Side-chain changes in a minibinder against L-2,4-diaminobutyric acid acetyltransferase

An exposed strand edge beside a helix poses a mixed chemical problem. The strand offers backbone groups that need hydrogen-bond partners, while the adjoining surface sets nonpolar side chains among asparagines and a charged arginine. Here that site belongs to L-2,4-diaminobutyric acid acetyltransferase from Mycobacteriales, and the binder is a 72-residue miniprotein. All structures are predicted, and every effect comes from a computed assessment of the interface, with nothing measured.

Target sequence: MGELKAAPSVTLRPPQPEDGPAMHRLAASSETLDVNTRYAYVLLAHHFSATSAIAENSSGPVGFATGYHPPGRPDVLFVWQICVAAQARGQGVGAAMLDWLVDRADRDIVVEATVAPSNAASNAMFGALARRRNTTLAISDGFPASLFPAPHEAEPLVRVGPITSKP

Starting binder: NKVEVKSIEFPLKKIGNKVFMPVVAEMKSGKIIRAFASFDEKTEEIEILKQEGKDKKYSDEILKQIRRFMVN

The two are predicted to dock like this:
């Protein structure tokens, strides 16, 4: 499943604040993501537009990815959430958004995310990125479960890189 | 009987349909295990080709971790 291509009718673009409501609805419908406030999605779409993505078809947004460069770590692209609507899953949309964000980098980067072990789709997606980019996958301690209201898994840190920027 | 990985790192080198992975795994006990693994993209089989030591509990845990990221 890690090599599925994006659906032909899906296009990728940076989000705008007006996408915040759709991002919130997509997250709320996912059943696997921690759902942030609508305001948080508006802010993410506004401030982190350059490191985030909307996937959309003729009917509107079907997925999003939020990410940022942690302060003081411009070589890191931290991917916070990747969400694909149920009807758009299995078509490579998540991988396409991730590749799109990585390809937009203007320097060599390392991709980081924290991913619960049970999140099979996200784990496979980062594994597939490491394979496509012929680079290193590393997994280490991230956020322990104790930081979150139960029930919640720990979120190990997944690191993919280095990934060389395109000339 | 069971071990837990604290951290694991493997470069991936694709050659044909196979991905080769030199593995360095640190267990929560502090034990470091080095191994060499392959993943076959057609069959989705993962194999430990070499490992420091012979204790199956470490190879089983390393396979589990690699499978999490290579097979869905």
């Amino acid at each position: 499943m890690g090599e599925l291509k994006a659906a032909p009718s899906v296009t990728l673009r940076p989000p705008q604040p007006e996408d915040g409501p759709a991002m919130h609805r997509l997250a709320a419908s996912s059943e696997t993501l921690d759902v942030n406030t609508r305001y948080a999605y508006v802010l993410l779409a506004h401030h982190f537009s350059a490191t985030s993505a909307i996937a959309e078809n003729s009917s509107g947004p079907v997925g999003f990815a939020t990410g940022y460069h942690p302060p003081g770590r411009p070589d890191v692209l931290f991917v916070w959430q990747i969400c694909v609507a149920a009807q758009a899953r299995g078509q490579g949309v998540g991988a396409a958004m991730l590749d799109w964000l990585v390809d937009r980098a203007d320097r060599d980067i390392v991709v980081e995310a924290t991913v619960a072990p049970s999140n099979a789709a996200s784990n496979a997606m980062f594994g597939a990125l490491a394979r496509r980019r012929n680079t290193t996958l590393a997994i280490s301690d991230g956020f322990p479960a104790s930081l979150f209201p139960a029930p919640h898994e720990a979120e190990p840190l997944v690191r993919v890189g280095p990934i060389t920027s395109k000339p | 009987n069971k071990v837990e990985v604290k951290s694991i790192e493997f470069p991936l080198k694709k050659i044909g349909n196979k991905v080769f992975m030199p593995v360095v795994a640190e267990m929560k006990s502090g034990k470091i295990i080095r191994a060499f693994a392959s993943f076959d993209e057609k069959t989705e089989e993962i194999e430990i080709l070499k490992q420091e030591g012979k204790d199956k509990k470490y190879s089983d845990e390393i396979l589990k971790q690699i499978r999490r990221f290579m097979v869905n």

Target residues discussed here are all numbered above 100; lower numbers belong to the binder. In the starting model, binder Ile8, Phe10 and Leu12 pair their backbones with target Ile139, Leu137 and Thr135, respectively. From the binder's helix, Arg68 rests against Pro117 and Asn123, and Phe69 against Asn123, Leu137, Ile139 and Val158. Binder Leu12, Val19, Phe39 and Met70 gather around target Arg131, which forms a salt bridge with Glu41. This design is the first running best, and each mutant is built on the running best of the moment.

Mutant 1. Ser7 to Gln with Phe10 to Tyr makes predicted affinity fall sharply. Ser7, in the first strand, lies against target Ser140, whereas Gln7 only grazes Ile139. Tyr10 loses the backbone pairing with Leu137 and just brushes Thr135. The added hydroxyl or the longer glutamine may disturb the strand's fit.

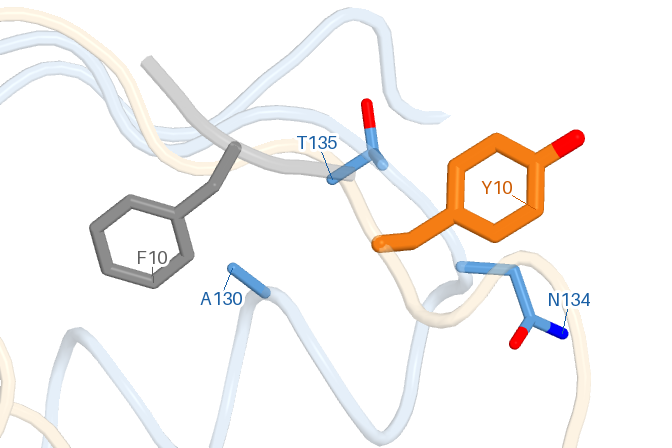
Phe10 to Tyr near target Ala130, Asn134 and Thr135, with the old binder laid onto the new pose (old side chain gray, new one orange, target residues blue). These views use one predicted model apiece and draw its polar contacts as dashes; the text counts only contacts that most of the models share.

Mutant 2. With Lys54 to Glu and Val71 to Ile, the design ranks higher and becomes the running best. Both are loop positions: 54 makes no lasting target contact, and Ile71 gains only a light touch on Ala124. The pose shifts, however, and the strand pairs in a new register, with Lys6 taking over Ile139, Ile8 bonding to Leu137, and Phe10 reaching Ala130. The local contacts do not reveal which change helps.

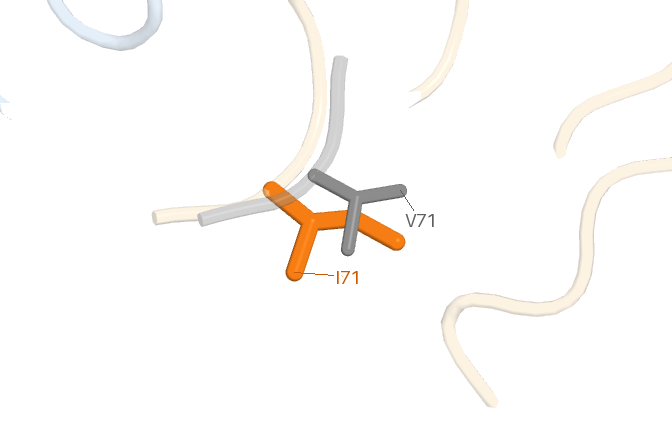
Val71 to Ile, with no target residue close enough to draw.

Mutant 3. Phe10 to Ala and Met70 to Lys send computed binding far down. In the running best, Phe10 lies against target Ala130, Arg131 and Asn134, and Met70 skims Arg131. The mutant cannot be placed reliably. Alanine removes a broad nonpolar surface and lysine brings positive charge near the arginine, so either could be responsible.

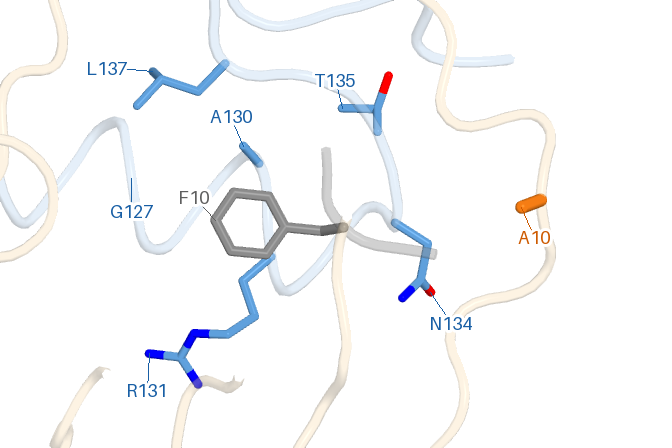
Phe10 to Ala, laid onto the earlier pose, near target Ala130, Arg131 and Asn134.

Mutant 4. On changing Lys2 to Asp and Arg34 to Thr, predicted affinity rises, and both changes join Glu54 and Ile71 in the running best. Neither loop position 2 nor third-strand position 34 holds a steady contact before or after, so contacts do not explain the gain. The binder becomes less positive, which might help electrostatically.

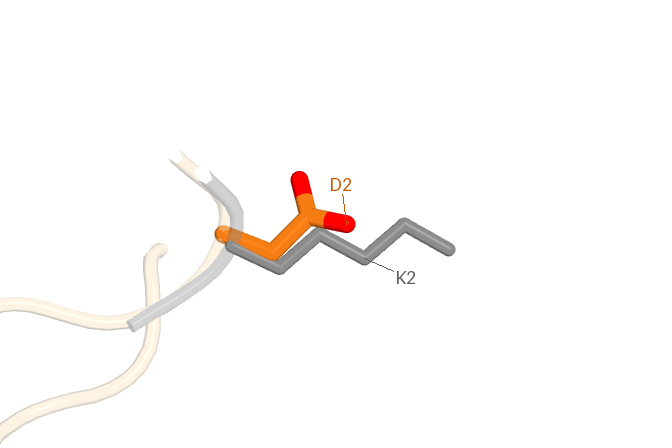
Lys2 to Asp, with no target residue within drawing distance.

Mutant 5. Pro11 to Gly plus Ile46 to Leu ranks lower. The backbone hydrogen bond from loop residue Pro11 to target Asn134 gives way to faint contact with Thr135 and Thr136, and the strand slips back to its starting register. Position 46, in the fourth strand, stays off the interface. Glycine may loosen the loop, or leucine may alter the binder's own packing.

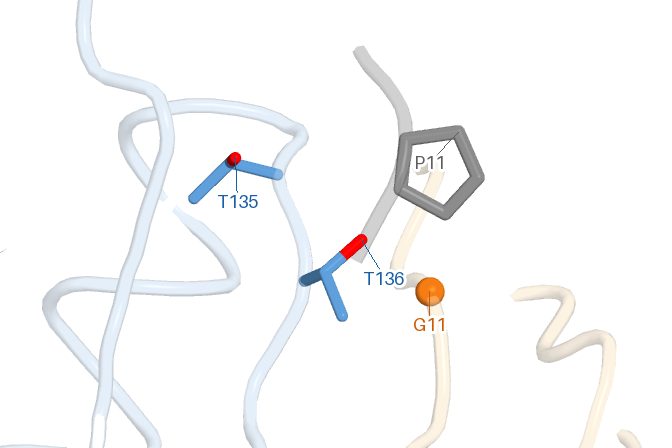
Pro11 to Gly beside target Thr135 and Thr136, with the old binder laid onto the new pose.

Mutant 6. After Lys6 to Leu and Leu12 to Phe, computed binding goes down steeply. Leu6 keeps the backbone bond to target Ile139, but Phe12 loses the contact that leucine makes with Asn134. Phe10 also leaves Asn134, Glu9 leaves Thr136, and the Glu41 salt bridge to Arg131 breaks. A bulky ring at 12 may unsettle this end of the interface, though Leu6 could contribute.

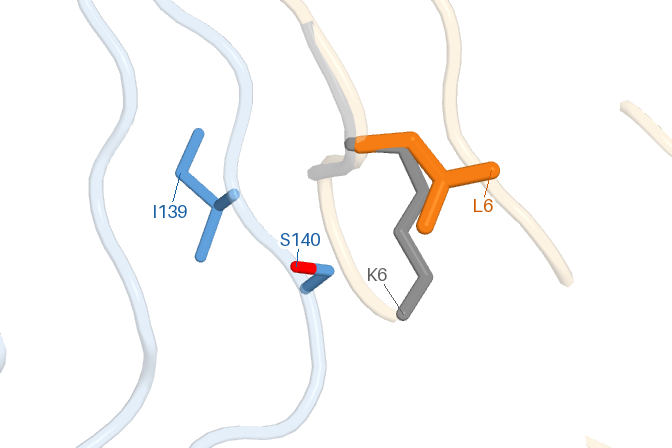
Lys6 to Leu beside target Ile139 and Ser140.

Mutant 7. Ile8 to Val with Pro11 to Gln leaves predicted affinity about level, and the running best stands. The starting register returns, pairing Val8 with target Ile139 and Phe10 with Leu137, while Gln11 lacks the bond to Asn134. Phe10 gives up Ala130 and Arg131, but Ser7 gains Ser140 and Glu9 gains Ala138. The trade appears even, suggesting that a register shift alone need not be costly.

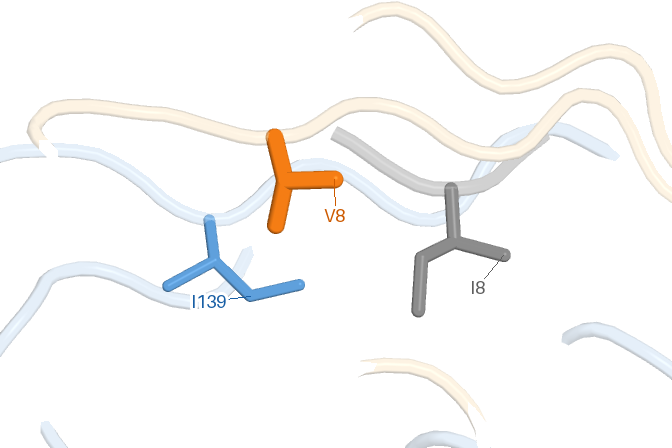
Ile8 to Val at target Ile139, with the old binder laid onto the new pose.

Mutant 8. Carrying Ile8 to Met and Phe69 to Asn, this mutant ranks far lower. No dependable pose emerges. In the running best, Ile8 pairs with target Leu137, and Phe69 covers Asn123, Leu137 and Ile139. A small polar amide probably suits that largely nonpolar patch poorly, and methionine favors strands less than isoleucine does.

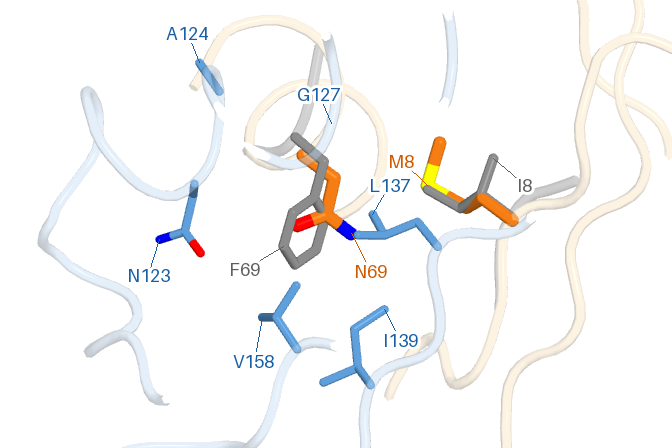
Phe69 to Asn and Ile8 to Met, laid onto the earlier pose, near target Asn123, Leu137, Ile139 and Val158.

Mutant 9. Phe10 to Leu and Arg68 to Tyr bring a large fall in predicted affinity. The pose shifts: Leu10 pairs with target Leu137 without the ring's helix contacts, and Lys6 and Ile8 lose their backbone partners. Tyr68 hydrogen-bonds to Asn123 and the backbone of Pro117 and meets Ala120, but these additions evidently fall short of what is lost.

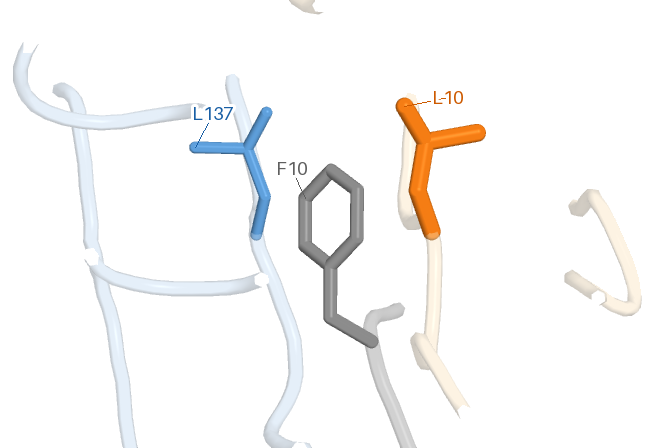
Phe10 to Leu at target Leu137, with the old binder laid onto the new pose.

Mutant 10. Phe39 to Glu, together with Arg68 to Tyr, takes computed binding sharply down. On the third strand, Glu39 trades ring contact with target Arg131 for a salt bridge, and Tyr68 again bonds to Pro117 and Asn123. Glu9 loses Thr136 and Asn72 loses Ala121. New polar bonds must repay the cost of shedding water, and these may not. Tyr68 is common to two poor mutants but never appears alone.

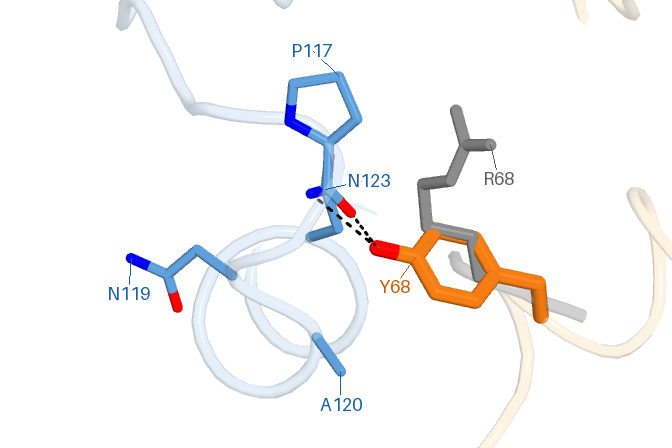
Arg68 to Tyr among target Pro117, Asn119, Ala120 and Asn123.

Mutant 11. With Lys6 to Met and Arg68 to Ala, predicted affinity falls a long way. Ala68 no longer reaches target Pro117 and only skims Ala120, Asn123 and Ala124. Met6 loses the backbone bond to Ile139 as the starting register returns. Since mutant 7 tolerates that register, losing arginine's long side chain is a plausible cause, though Met6 is not cleared.

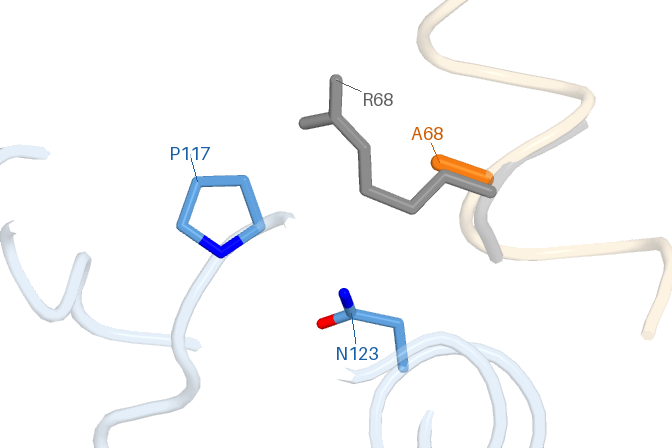
Arg68 to Ala beside target Pro117 and Asn123.

Mutant 12. Ile8 to Leu combined with Arg68 to Lys ranks much lower. Its placement is too uncertain to confirm either the strand bond to target Leu137 or the contacts with Pro117 and Asn123. Leucine keeps the nonpolar character and lysine the charge, so shape may matter: isoleucine's branch next to the backbone, arginine's flat guanidinium group, or both.

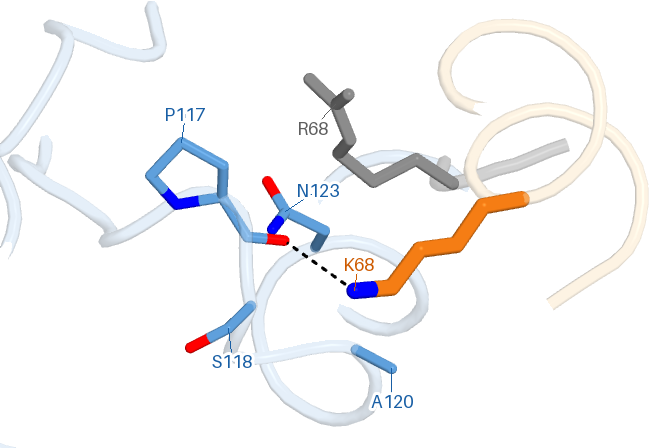
Arg68 to Lys among target Pro117, Ser118, Ala120 and Asn123.

Mutant 13. For Glu9 to Met and Glu41 to Phe, computed binding goes down heavily. In the running best, Glu9 lies against target Thr136 and loop residue Glu41 pairs with Arg131, while the mutant finds no convincing pose. Phenylalanine cannot form that salt bridge, and losing negative charge at either position may weaken the attraction.

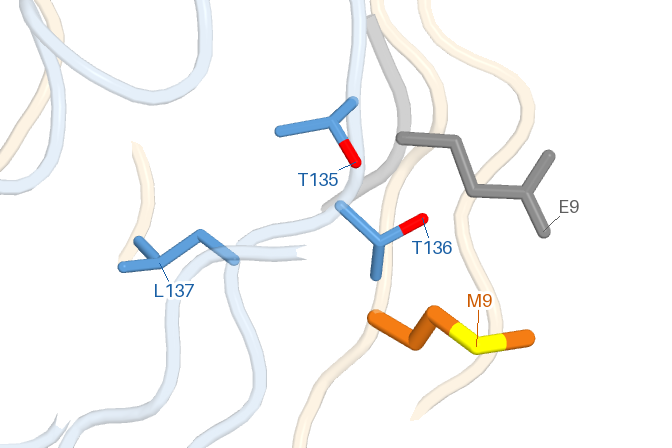
Glu9 to Met, laid onto the earlier pose, along target Thr135, Thr136 and Leu137.

Mutant 14. Val19 to Trp and Glu41 to Asp make predicted affinity fall steeply. Trp19, on the second strand, turns a marginal contact with target Arg131 into a fuller one, but Asp41 loses the salt bridge and the register shifts. Aspartate, shorter by a methylene, may be unable to reach, or the indole may crowd the arginine.

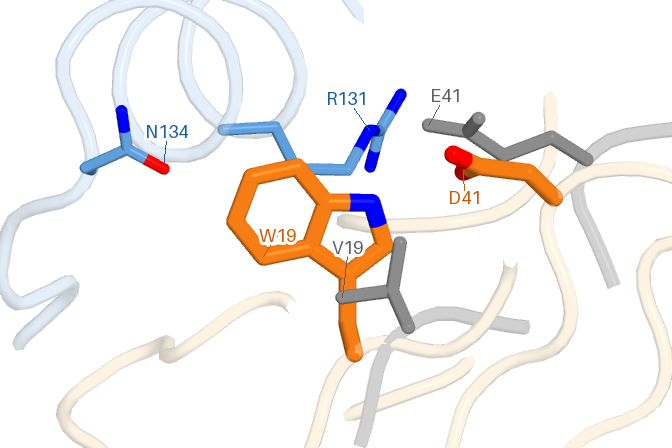
Val19 to Trp and Glu41 to Asp near target Arg131 and Asn134.

Mutant 15. The design with Leu12 to Ile and Glu41 to Ala ranks far lower. In a shifted pose, Ile12 leaves target Asn134 for Ala130 and Arg131 and pairs its backbone with Thr135. Ala41 makes no lasting contact. As in mutants 6 and 14, a large drop accompanies loss of the salt bridge, which suggests that it matters.

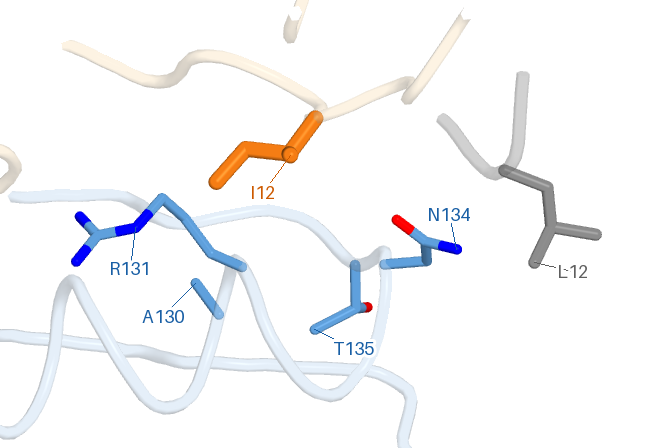
Leu12 to Ile near target Ala130, Arg131, Asn134 and Thr135, with the old binder laid onto the new pose.

Mutant 16. Phe10 to Arg with Phe39 to Arg drives computed binding far down. Both rings touch target Arg131 in the running best, and the mutant has no reliable placement. Replacing aromatic surfaces with positive charges beside an arginine probably exchanges favorable packing for repulsion.

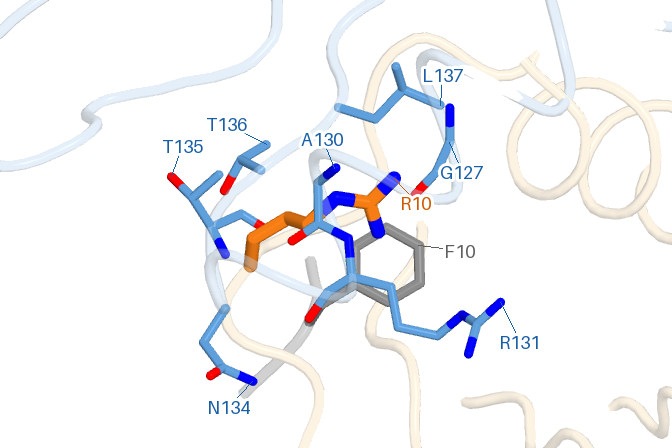
Phe10 to Arg, laid onto the earlier pose, near target Ala130, Arg131, Asn134 and Thr135.

Mutant 17. Given Phe39 to Tyr and Phe69 to Val, predicted affinity falls sharply. Tyr39 loses steady contact with target Arg131, and Val69 retains Leu137 but not Asn123 or Ile139. Glu9, Phe10 and Asn72 also shed contacts. Valine seems too small for the patch, and the hydroxyl at 39 may also fit poorly.

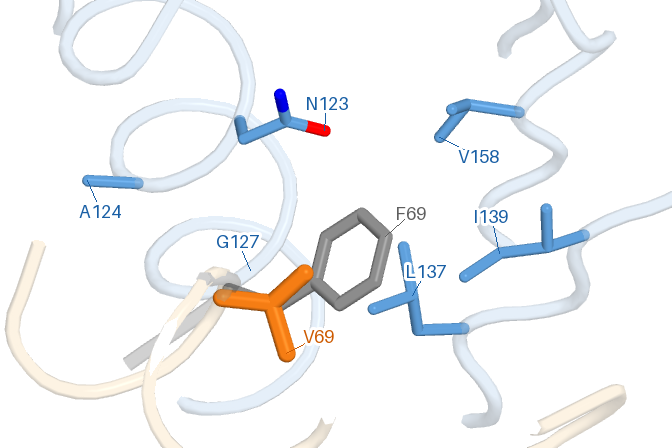
Phe69 to Val near target Asn123, Leu137, Ile139 and Val158.

Mutant 18. Ile8 to Lys plus Glu9 to Gln ranks much lower. The original residues run along target Leu137 and Thr136, but where their replacements sit is unresolved. The pair makes the strand more positive and removes a branched nonpolar residue, either of which might undermine pairing.

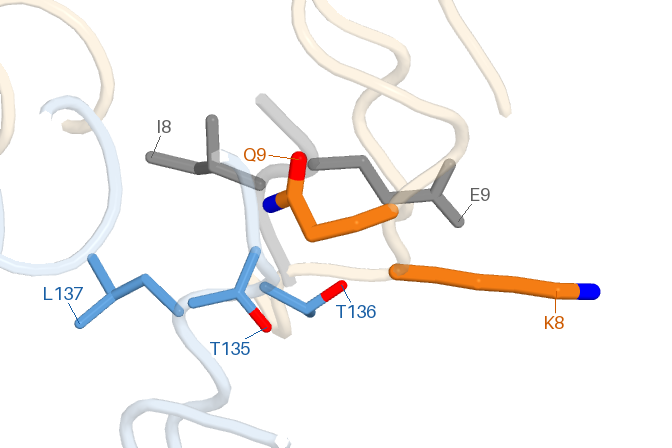
Glu9 to Gln and Ile8 to Lys, laid onto the earlier pose, along target Thr135, Thr136 and Leu137.

Mutant 19. With Glu9 to Lys and Phe69 to Lys, computed binding goes down by a wide margin. No trustworthy pose results. In the old arrangement, Lys9 would reverse the charge beside target Thr136, and Lys69 would bring a charge against nonpolar Leu137 and Ile139, where burying it is probably costly.

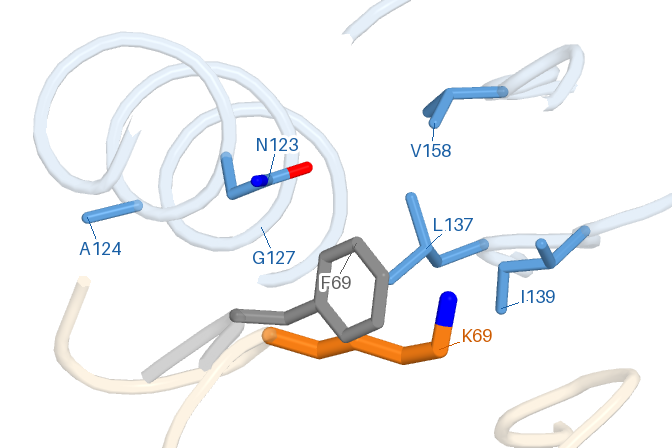
Phe69 to Lys, laid onto the earlier pose, near target Asn123, Leu137, Ile139 and Val158.

The best design overall is mutant 4, which carries Lys2 to Asp, Arg34 to Thr, Lys54 to Glu and Val71 to Ile. It ranks higher than the start, and its interface is predicted with confidence.

Final binder: NDVEVKSIEFPLKKIGNKVFMPVVAEMKSGKIITAFASFDEKTEEIEILKQEGEDKKYSDEILKQIRRFMIN

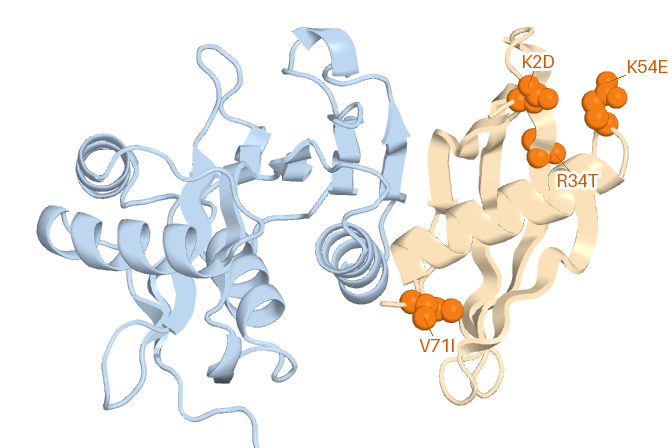
The final complex, with the target pale blue, the binder pale orange and the side chains that differ from the start as orange spheres.

The predictions favor a binder that lays a strand along the target's exposed edge, here pairing binder residues 6, 8 and 10 with Ile139, Leu137 and Thr135. A neighboring register also appears acceptable. Position 8 does best with a beta-branched residue, isoleucine or valine, alongside Glu9 at Thr136 and Leu12 at Asn134. Around target Arg131, the favored arrangement is phenylalanine at 10 and 39 with a full-length glutamate at 41. On the binder's helix, it is arginine at 68 against Pro117 and Asn123, and a large nonpolar ring at 69 over Leu137 and Ile139.

The predictions disfavor shrinking those rings or making them polar, placing positive charge near Arg131, shortening or removing the acid at 41, and replacing Arg68, even where new hydrogen bonds form. Every mutant carries two changes, so these assignments remain inferences. The computed gains come from keeping the main interface side chains and changing peripheral ones, in both cases leaving the binder less positively charged.